A surface that mixes greasy and charged side chains poses an awkward problem: a binder has to cover the nonpolar parts without stripping water from charges it cannot pair. The site here, on a DUF1071 domain-containing protein from Cyanophyceae, was such a surface, spread over helices, strands and loops. All structures and outcomes below were computed, not measured, with each mutation's effect inferred from the modelled interface.

Target sequence: MPTLTTEKTPHKLFKRSITDILSDLARPVPDRFLETRQQGGADLTYIAWYTVAKLLDYYAPGWEGAITQMHTTSDRLFVTYRLTIHAAEGTFTREATGTELLKEEKEVWVGQKPNRKQLKDEQGRPMTERRELAYGDPSSNAESMAFRRAAAKFGLGLHLYEKE

Starting minibinder, 82 residues: MSKEDLKEALDLMKEMGEMIKELYKEGDPEAFTLFKIVMNGLKNAAEEIKKQGGDPELVKMLAELFKTFGELAELFKDELEN

Predicted structure:
Amino acid sequence: MPTLTTEKTPHKLFKRSITDILSDLARPVPDRFLETRQQGGADLTYIAWYTVAKLLDYYAPGWEGAITQMHTTSDRLFVTYRLTIHAAEGTFTREATGTELLKEEKEVWVGQKPNRKQLKDEQGRPMTERRELAYGDPSSNAESMAFRRAAAKFGLGLHLYEKE
Amino acid sequence: MSKEDLKEALDLMKEMGEMIKELYKEGDPEAFTLFKIVMNGLKNAAEEIKKQGGDPELVKMLAELFKTFGELAELFKDELEN
């Protein structure tokens, strides 16, 4: 049994073809690696970022990722993530944008609990103000979304209903 | 699989359809492989939507995607014959 000494050589000497990489990344992801998250009143199923990273490590060793753009509006953060895969044919780069809310509308109350009084406008509608979200890290959430979407442009997670 | 999951997947496939067209124009060797992958995903989504009773919004999105990917299939006519 010969020793495989070249396995410790930099990955570029054993780069895989882009079509083999895409085909492997497109393989069904078992349900046990899927997570569910409530977003804007809807349940969203996704692959956790660390699972995406593991699949990339395994099928596309030497991949790179970077945030290439961040910008905000008054109430949203946008993150653009660049995913780079090094294949035998060359380097392939795809970008995707993720987004997250920075603020939420909250009804305005005056006074101290339990005697708070809700402020209302002339039409009897609750007055609101914008405030930062009570939990979560908008930049981490937006980046994770951008990363997953960039990986999906290489085929990862595109099957919708297949189980193991 | 929820309606929201299917809608998100169909939106992504729409974006990928535009990407595949651009890859084809640039002569990128991966364009056809991505086309096959997304077509398979689209067929799977169509089967799932049918099993769920054919939600009108999702059916409309499917129709638009099949039209888009039908046009892409013409670009890959030679590859599909092999």

In the starting model, the binder's first helix ran from the target's T45 past R149, K153 and L158. Its second helix lay against the target's I18, L22 and F92 at one end and Y161 at the other. This was the initial working design, meaning the best so far, against which a trial was compared and on which it was built.

The first trial checked M19→E + G41→A in silico, and the pair looked like an upgrade in predicted binding. In the binder's first helix, M19 had rested against the target's R94 and K153. The glutamate kept the packing on K153 and added a salt bridge to it, a natural fit for a positively charged patch. In the second helix, A41 only grazed the target, as glycine had, though alanine generally steadies a helix. The binder's A9 and M13 also gained contact with target Y161, and its L12 with K153. Neither mutation could be credited alone, and both entered the working design.

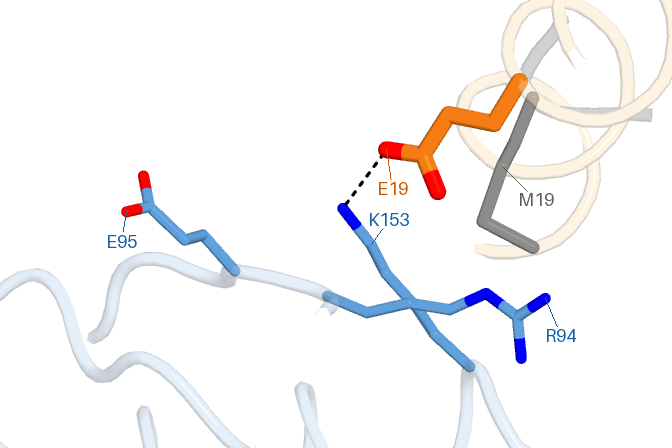
Binder M19→E beside target R94, E95 and K153, with the old side chain in gray, the new one in orange and target residues in blue. These views use one predicted model apiece and draw its polar contacts as dashes; the discussion ignores those that don't recur across predictions.

Once D5→N + T33→V was considered, binding was expected to decrease relative to the working design. The binder's D5, early in the first helix, had hydrogen-bonded to both the side chain and backbone of target T45. Asparagine kept only the backbone bond there, while packing on L44 and T45 and making a backbone hydrogen bond to Y161. The salt bridge from binder E8 to target R149 disappeared. In the second helix, V33 sat on target T19 and L22 just as threonine had. The pair was dropped, with the blame unassigned.

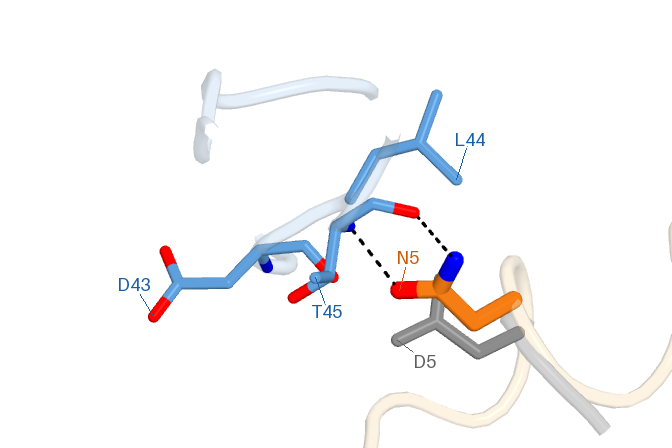
Binder D5→N beside target D43, L44 and T45.

In comparison to the working design, the binder carrying T33→V alone showed a large loss of predicted affinity. Valine again touched target T19 and L22, so the contacts did not explain the result. The two side chains are nearly the same shape, but valine has a methyl where threonine has a hydroxyl, and that polar group may have mattered at this spot. T33 stayed, and its replacement now seemed sufficient to account for the previous loss.

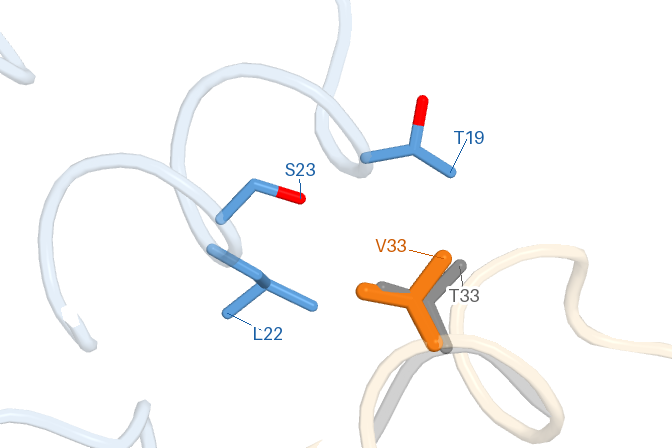
Binder T33→V beside target T19, L22 and S23.

Modelled next, P29→E looked like a major downgrade in binding. The binder's P29, in the loop leading into the second helix, had packed against target E89 and F92. The variant could not be placed on the target with confidence, leaving no new contacts to interpret. Plausibly, trading a rigid, nonpolar ring for a flexible acid suited neither the aromatic F92 nor the negative E89. Proline was retained.

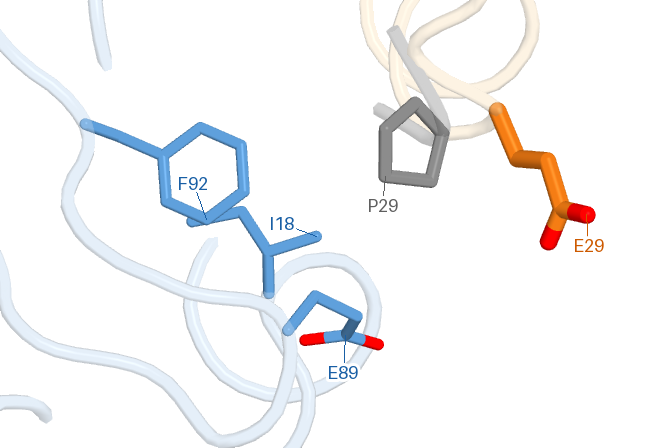
Binder P29→E, with the variant laid onto the earlier design's pose, beside target I18, E89 and F92.

With D28→S in place, binding was expected to increase substantially. Neither aspartate nor serine at this binder loop position held a steady contact with the target, and the contact gained was far away, a backbone hydrogen bond between binder D5 and target Y161. The interface thus offered little explanation. Serine might have changed the loop's preferred shape, or removing a negative charge might have eased the approach to the region around target E89. The mutation joined M19→E and G41→A in the working design.

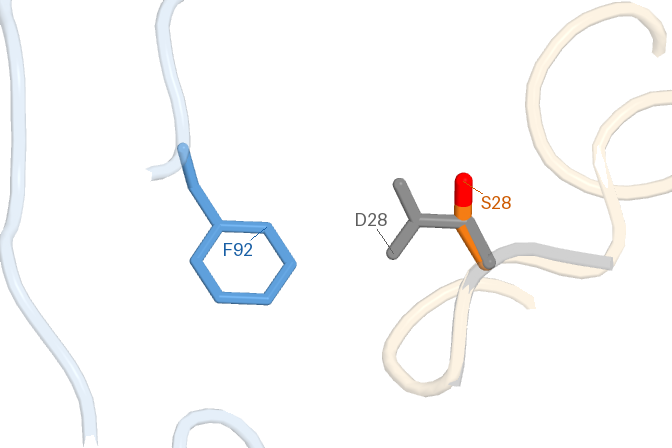
Binder D28→S, shown with target F92.

Against this updated design, E30→Q brought a steep fall in predicted affinity. At the start of the binder's second helix, E30 had packed on target I18, L22 and F92 while forming a salt bridge with R94. Glutamine preserved the packing but offered R94 only a neutral hydrogen bond, and binder L34 gained contact with target L22. Since the shape hardly changed, the missing charge was the likely cause: an ion pair can be especially valuable where nonpolar neighbors screen it from water. E30 was kept.

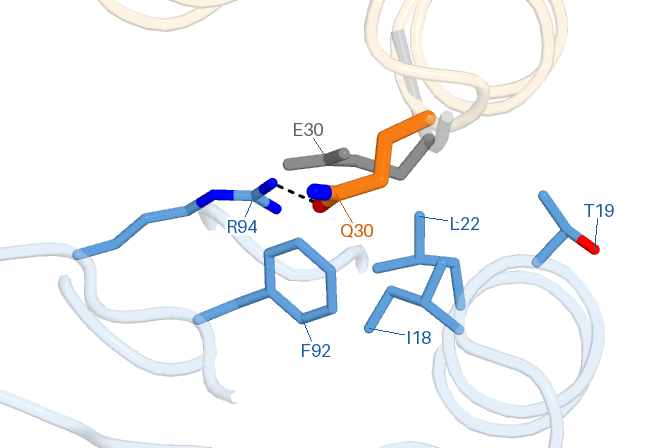
Binder E30→Q among target I18, T19, L22, F92 and R94.

The next trial, M1→L + E48→A, looked like a downgrade in computed binding. The binder's N-terminal methionine had lain across target L160 and Y161, whereas the shorter, branched leucine reached only Y161. In the second helix, alanine gave up the salt bridge that E48 had made with target K163 and found nothing steady in exchange. Binder D5 and L6 also lost their contacts with Y161. Either mutation could have loosened this end of the interface, and neither was adopted.

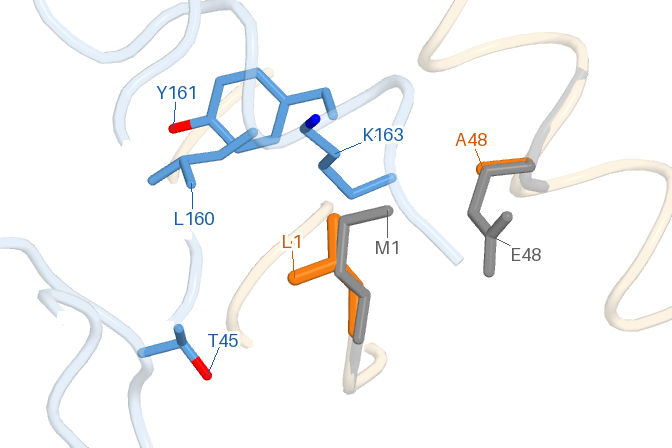
Binder M1→L + E48→A, with target T45, L160, Y161 and K163.

When P29→E was tried again, now next to S28, binding was expected to decrease. This time the model could be read: the glutamate still touched target E89, bringing like charges together, and no longer packed on F92. The backbone hydrogen bond from binder D5 to target Y161 was also lost. Repulsion and the loss of a nonpolar contact offered a reasonable account of both attempts, and P29 remained.

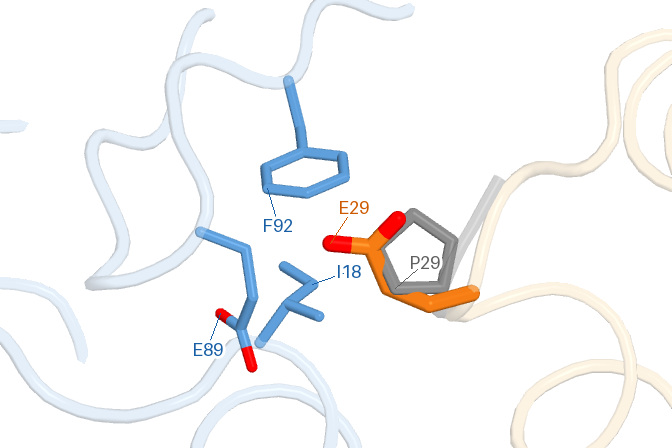
Binder P29→E in the S28 background, beside target I18, E89 and F92.

Relative to the working design, E15→D + N44→V showed a loss of predicted affinity. From the binder's first helix, E15 had formed salt bridges with target R149 and K153 and packed along the lysine. Aspartate, a methylene shorter, reached only R149. In the second helix, valine packed on target Y161 and E162 as N44 had. The shortened acid was the more visible suspect, but it was not tested alone, and the pair was set aside.

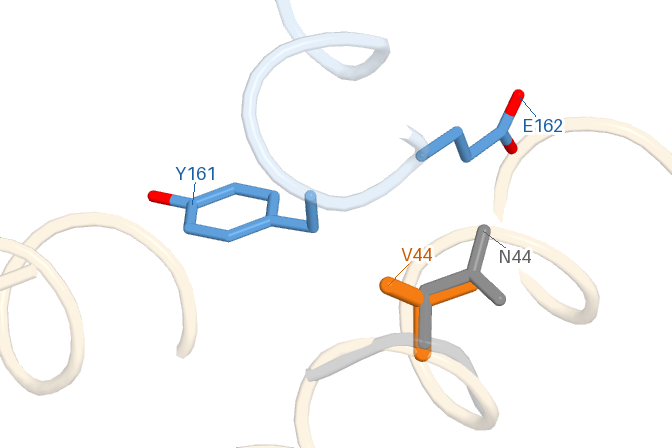
Binder N44→V beside target Y161 and E162.

Checked computationally, E15→L + N40→T looked like a severe setback for binding. Leucine had no charge to offer target R149 and K153 and scarcely reached them. In the binder's second helix, N40 had hydrogen-bonded to target E162, which threonine merely brushed. Other contacts shifted: binder L12 moved from K153 to R149, E19 gained a salt bridge to R94 and L34 touched L22, while D5 and L6 lost Y161. The new contacts apparently could not make up for those surrendered, and both mutations were discarded.

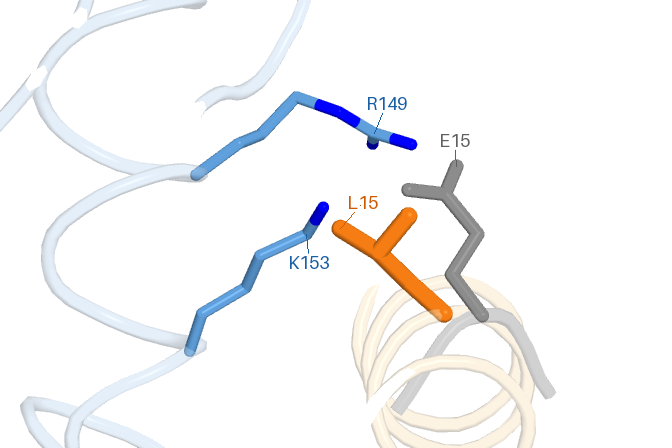
Binder E15→L beside target R149 and K153.

For the E30→R variant, binding was expected to drop sharply. No reliable bound arrangement emerged to replace the glutamate's packing and salt bridge. Arginine would have put a bulkier, positive side chain near target R94. Together with the glutamine result, this suggested that binder position 30 needed a negative charge, and the working design was unchanged.

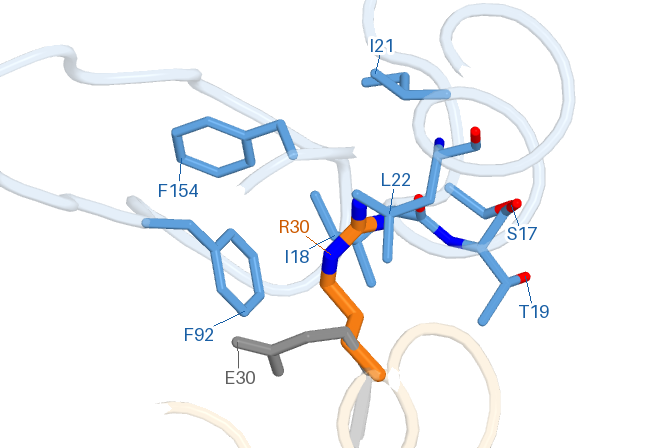
Binder E30→R, with the variant laid onto the earlier design's pose, near target I18, T19, L22, F92 and F154.

Compared with the working design, M16→E + E48→N showed a large loss of predicted affinity. In the binder's first helix, M16 had packed against target A152, K153 and L158. Glutamate stayed on K153 and hydrogen-bonded to its backbone, but abandoned both nonpolar partners. N48 touched target K163 without the former salt bridge, and binder residues S2, E4 and D5 lost contacts along target A42 to L44. An acid probably suited position 16 poorly, even though position 19 accepted one a turn away, but E48→N may have shared the blame. Neither was kept.

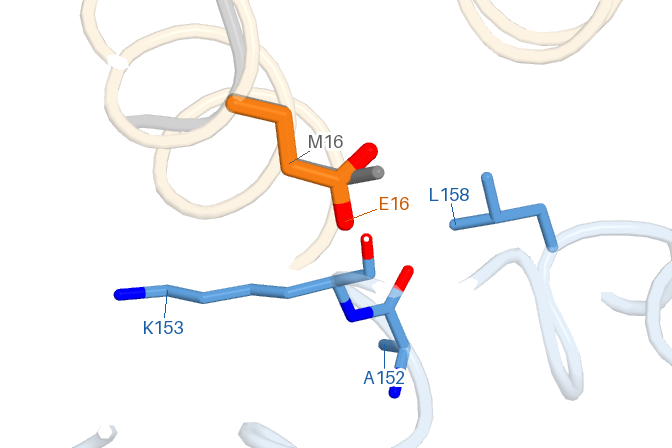
Binder M16→E beside target A152, K153 and L158.

Tested by itself, D5→N looked like a wash for predicted binding. Asparagine retained the packing on target L44 and T45 and the hydrogen bond to the T45 backbone. It lost the bonds to the T45 side chain and to Y161, and the bridge from binder E8 to target R149 vanished again. Those interactions therefore seemed dispensable in this setting, which further implicated T33→V in the earlier pair. With nothing gained, D5 stayed.

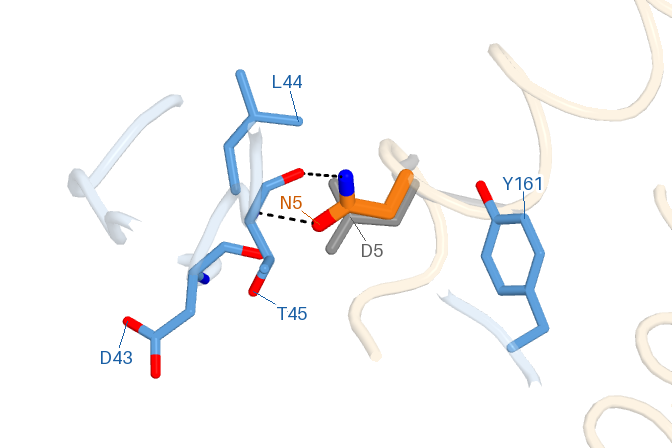
Binder D5→N beside target D43, L44, T45 and Y161.

Once A45→Y was introduced, binding was expected to stay level. This alanine in the binder's second helix had only skimmed target Y161, and tyrosine reached far enough to hydrogen-bond to the backbone of target L158. Meanwhile, binder D5 and L6 lost their contacts with Y161, and N40 its bond to E162. The large ring seemed to exchange one set of interactions for another, and it was not carried forward.

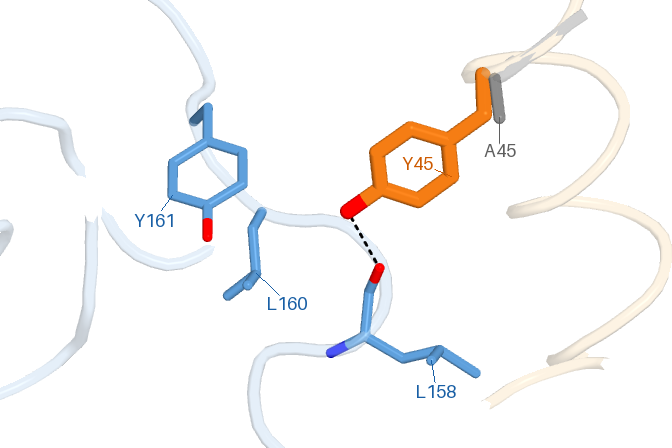
Binder A45→Y beside target L158, L160 and Y161.

The binder carrying M1→Q + E8→Y showed essentially no change in predicted affinity. Glutamine, unbranched like methionine, kept the packing on target L160 and Y161 and added a hydrogen bond to the L160 backbone. In the first helix, tyrosine replaced the salt bridge to target R149 with a hydrogen bond and packed on L44 and R149. Both looked like workable substitutes, although opposing effects could have cancelled, and the working design stood.

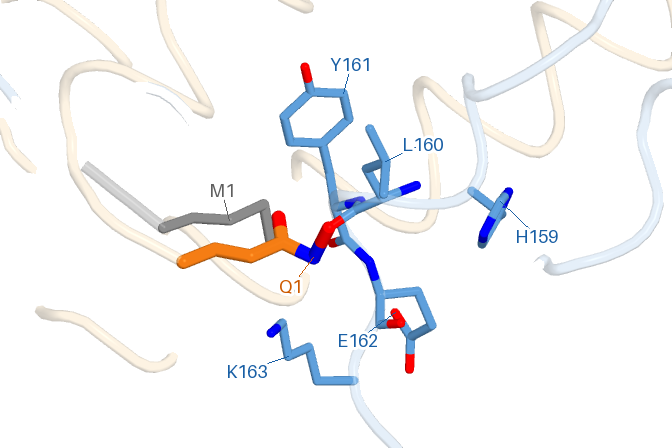
Binder M1→Q beside the target stretch from H159 to K163.

The best design overall carried M19→E + G41→A + D28→S. It had a confidently modelled interface and was predicted to bind far better than the starting minibinder.

Final sequence: MSKEDLKEALDLMKEMGEEIKELYKEGSPEAFTLFKIVMNALKNAAEEIKKQGGDPELVKMLAELFKTFGELAELFKDELEN

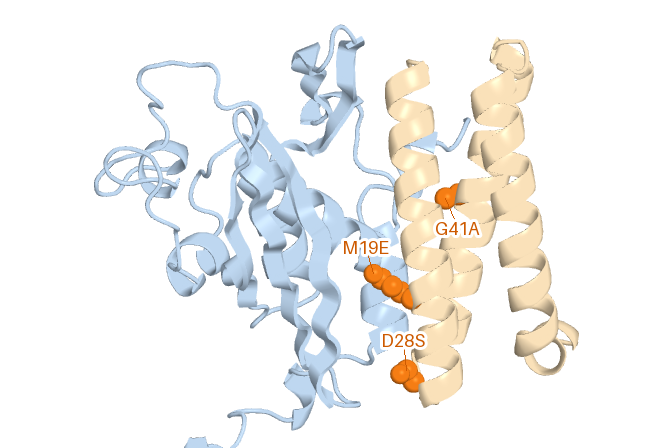
The final complex, with the target in pale blue, the binder in pale orange and the side chains that differ from the start as orange spheres.

The predictions favored a binder that met this target's positive charges with glutamates. The clearest case was binder E30 against target R94. Binder E15 and E19 at the R149 and K153 patch, and E48 opposite K163, fitted the same pattern, though they were changed only in pairs, as was the nonpolar M16 over target A152 and L158. Around the target's F92 and L22, the predictions favored proline at binder position 29 and threonine at 33, with serine rather than aspartate at 28 just outside the interface. Alanine at 41 and asparagine at 40 accompanied the best result, while binder positions 1, 5, 8 and 45 accepted some alternatives without benefit. The changes to avoid were neutralizing or reversing binder E30, putting an acid against target E89 and replacing the hydroxyl of binder T33 with a methyl. Less certainly, the predictions also discouraged shortening or neutralizing binder E15, removing the charge at 48 and adding one at 16.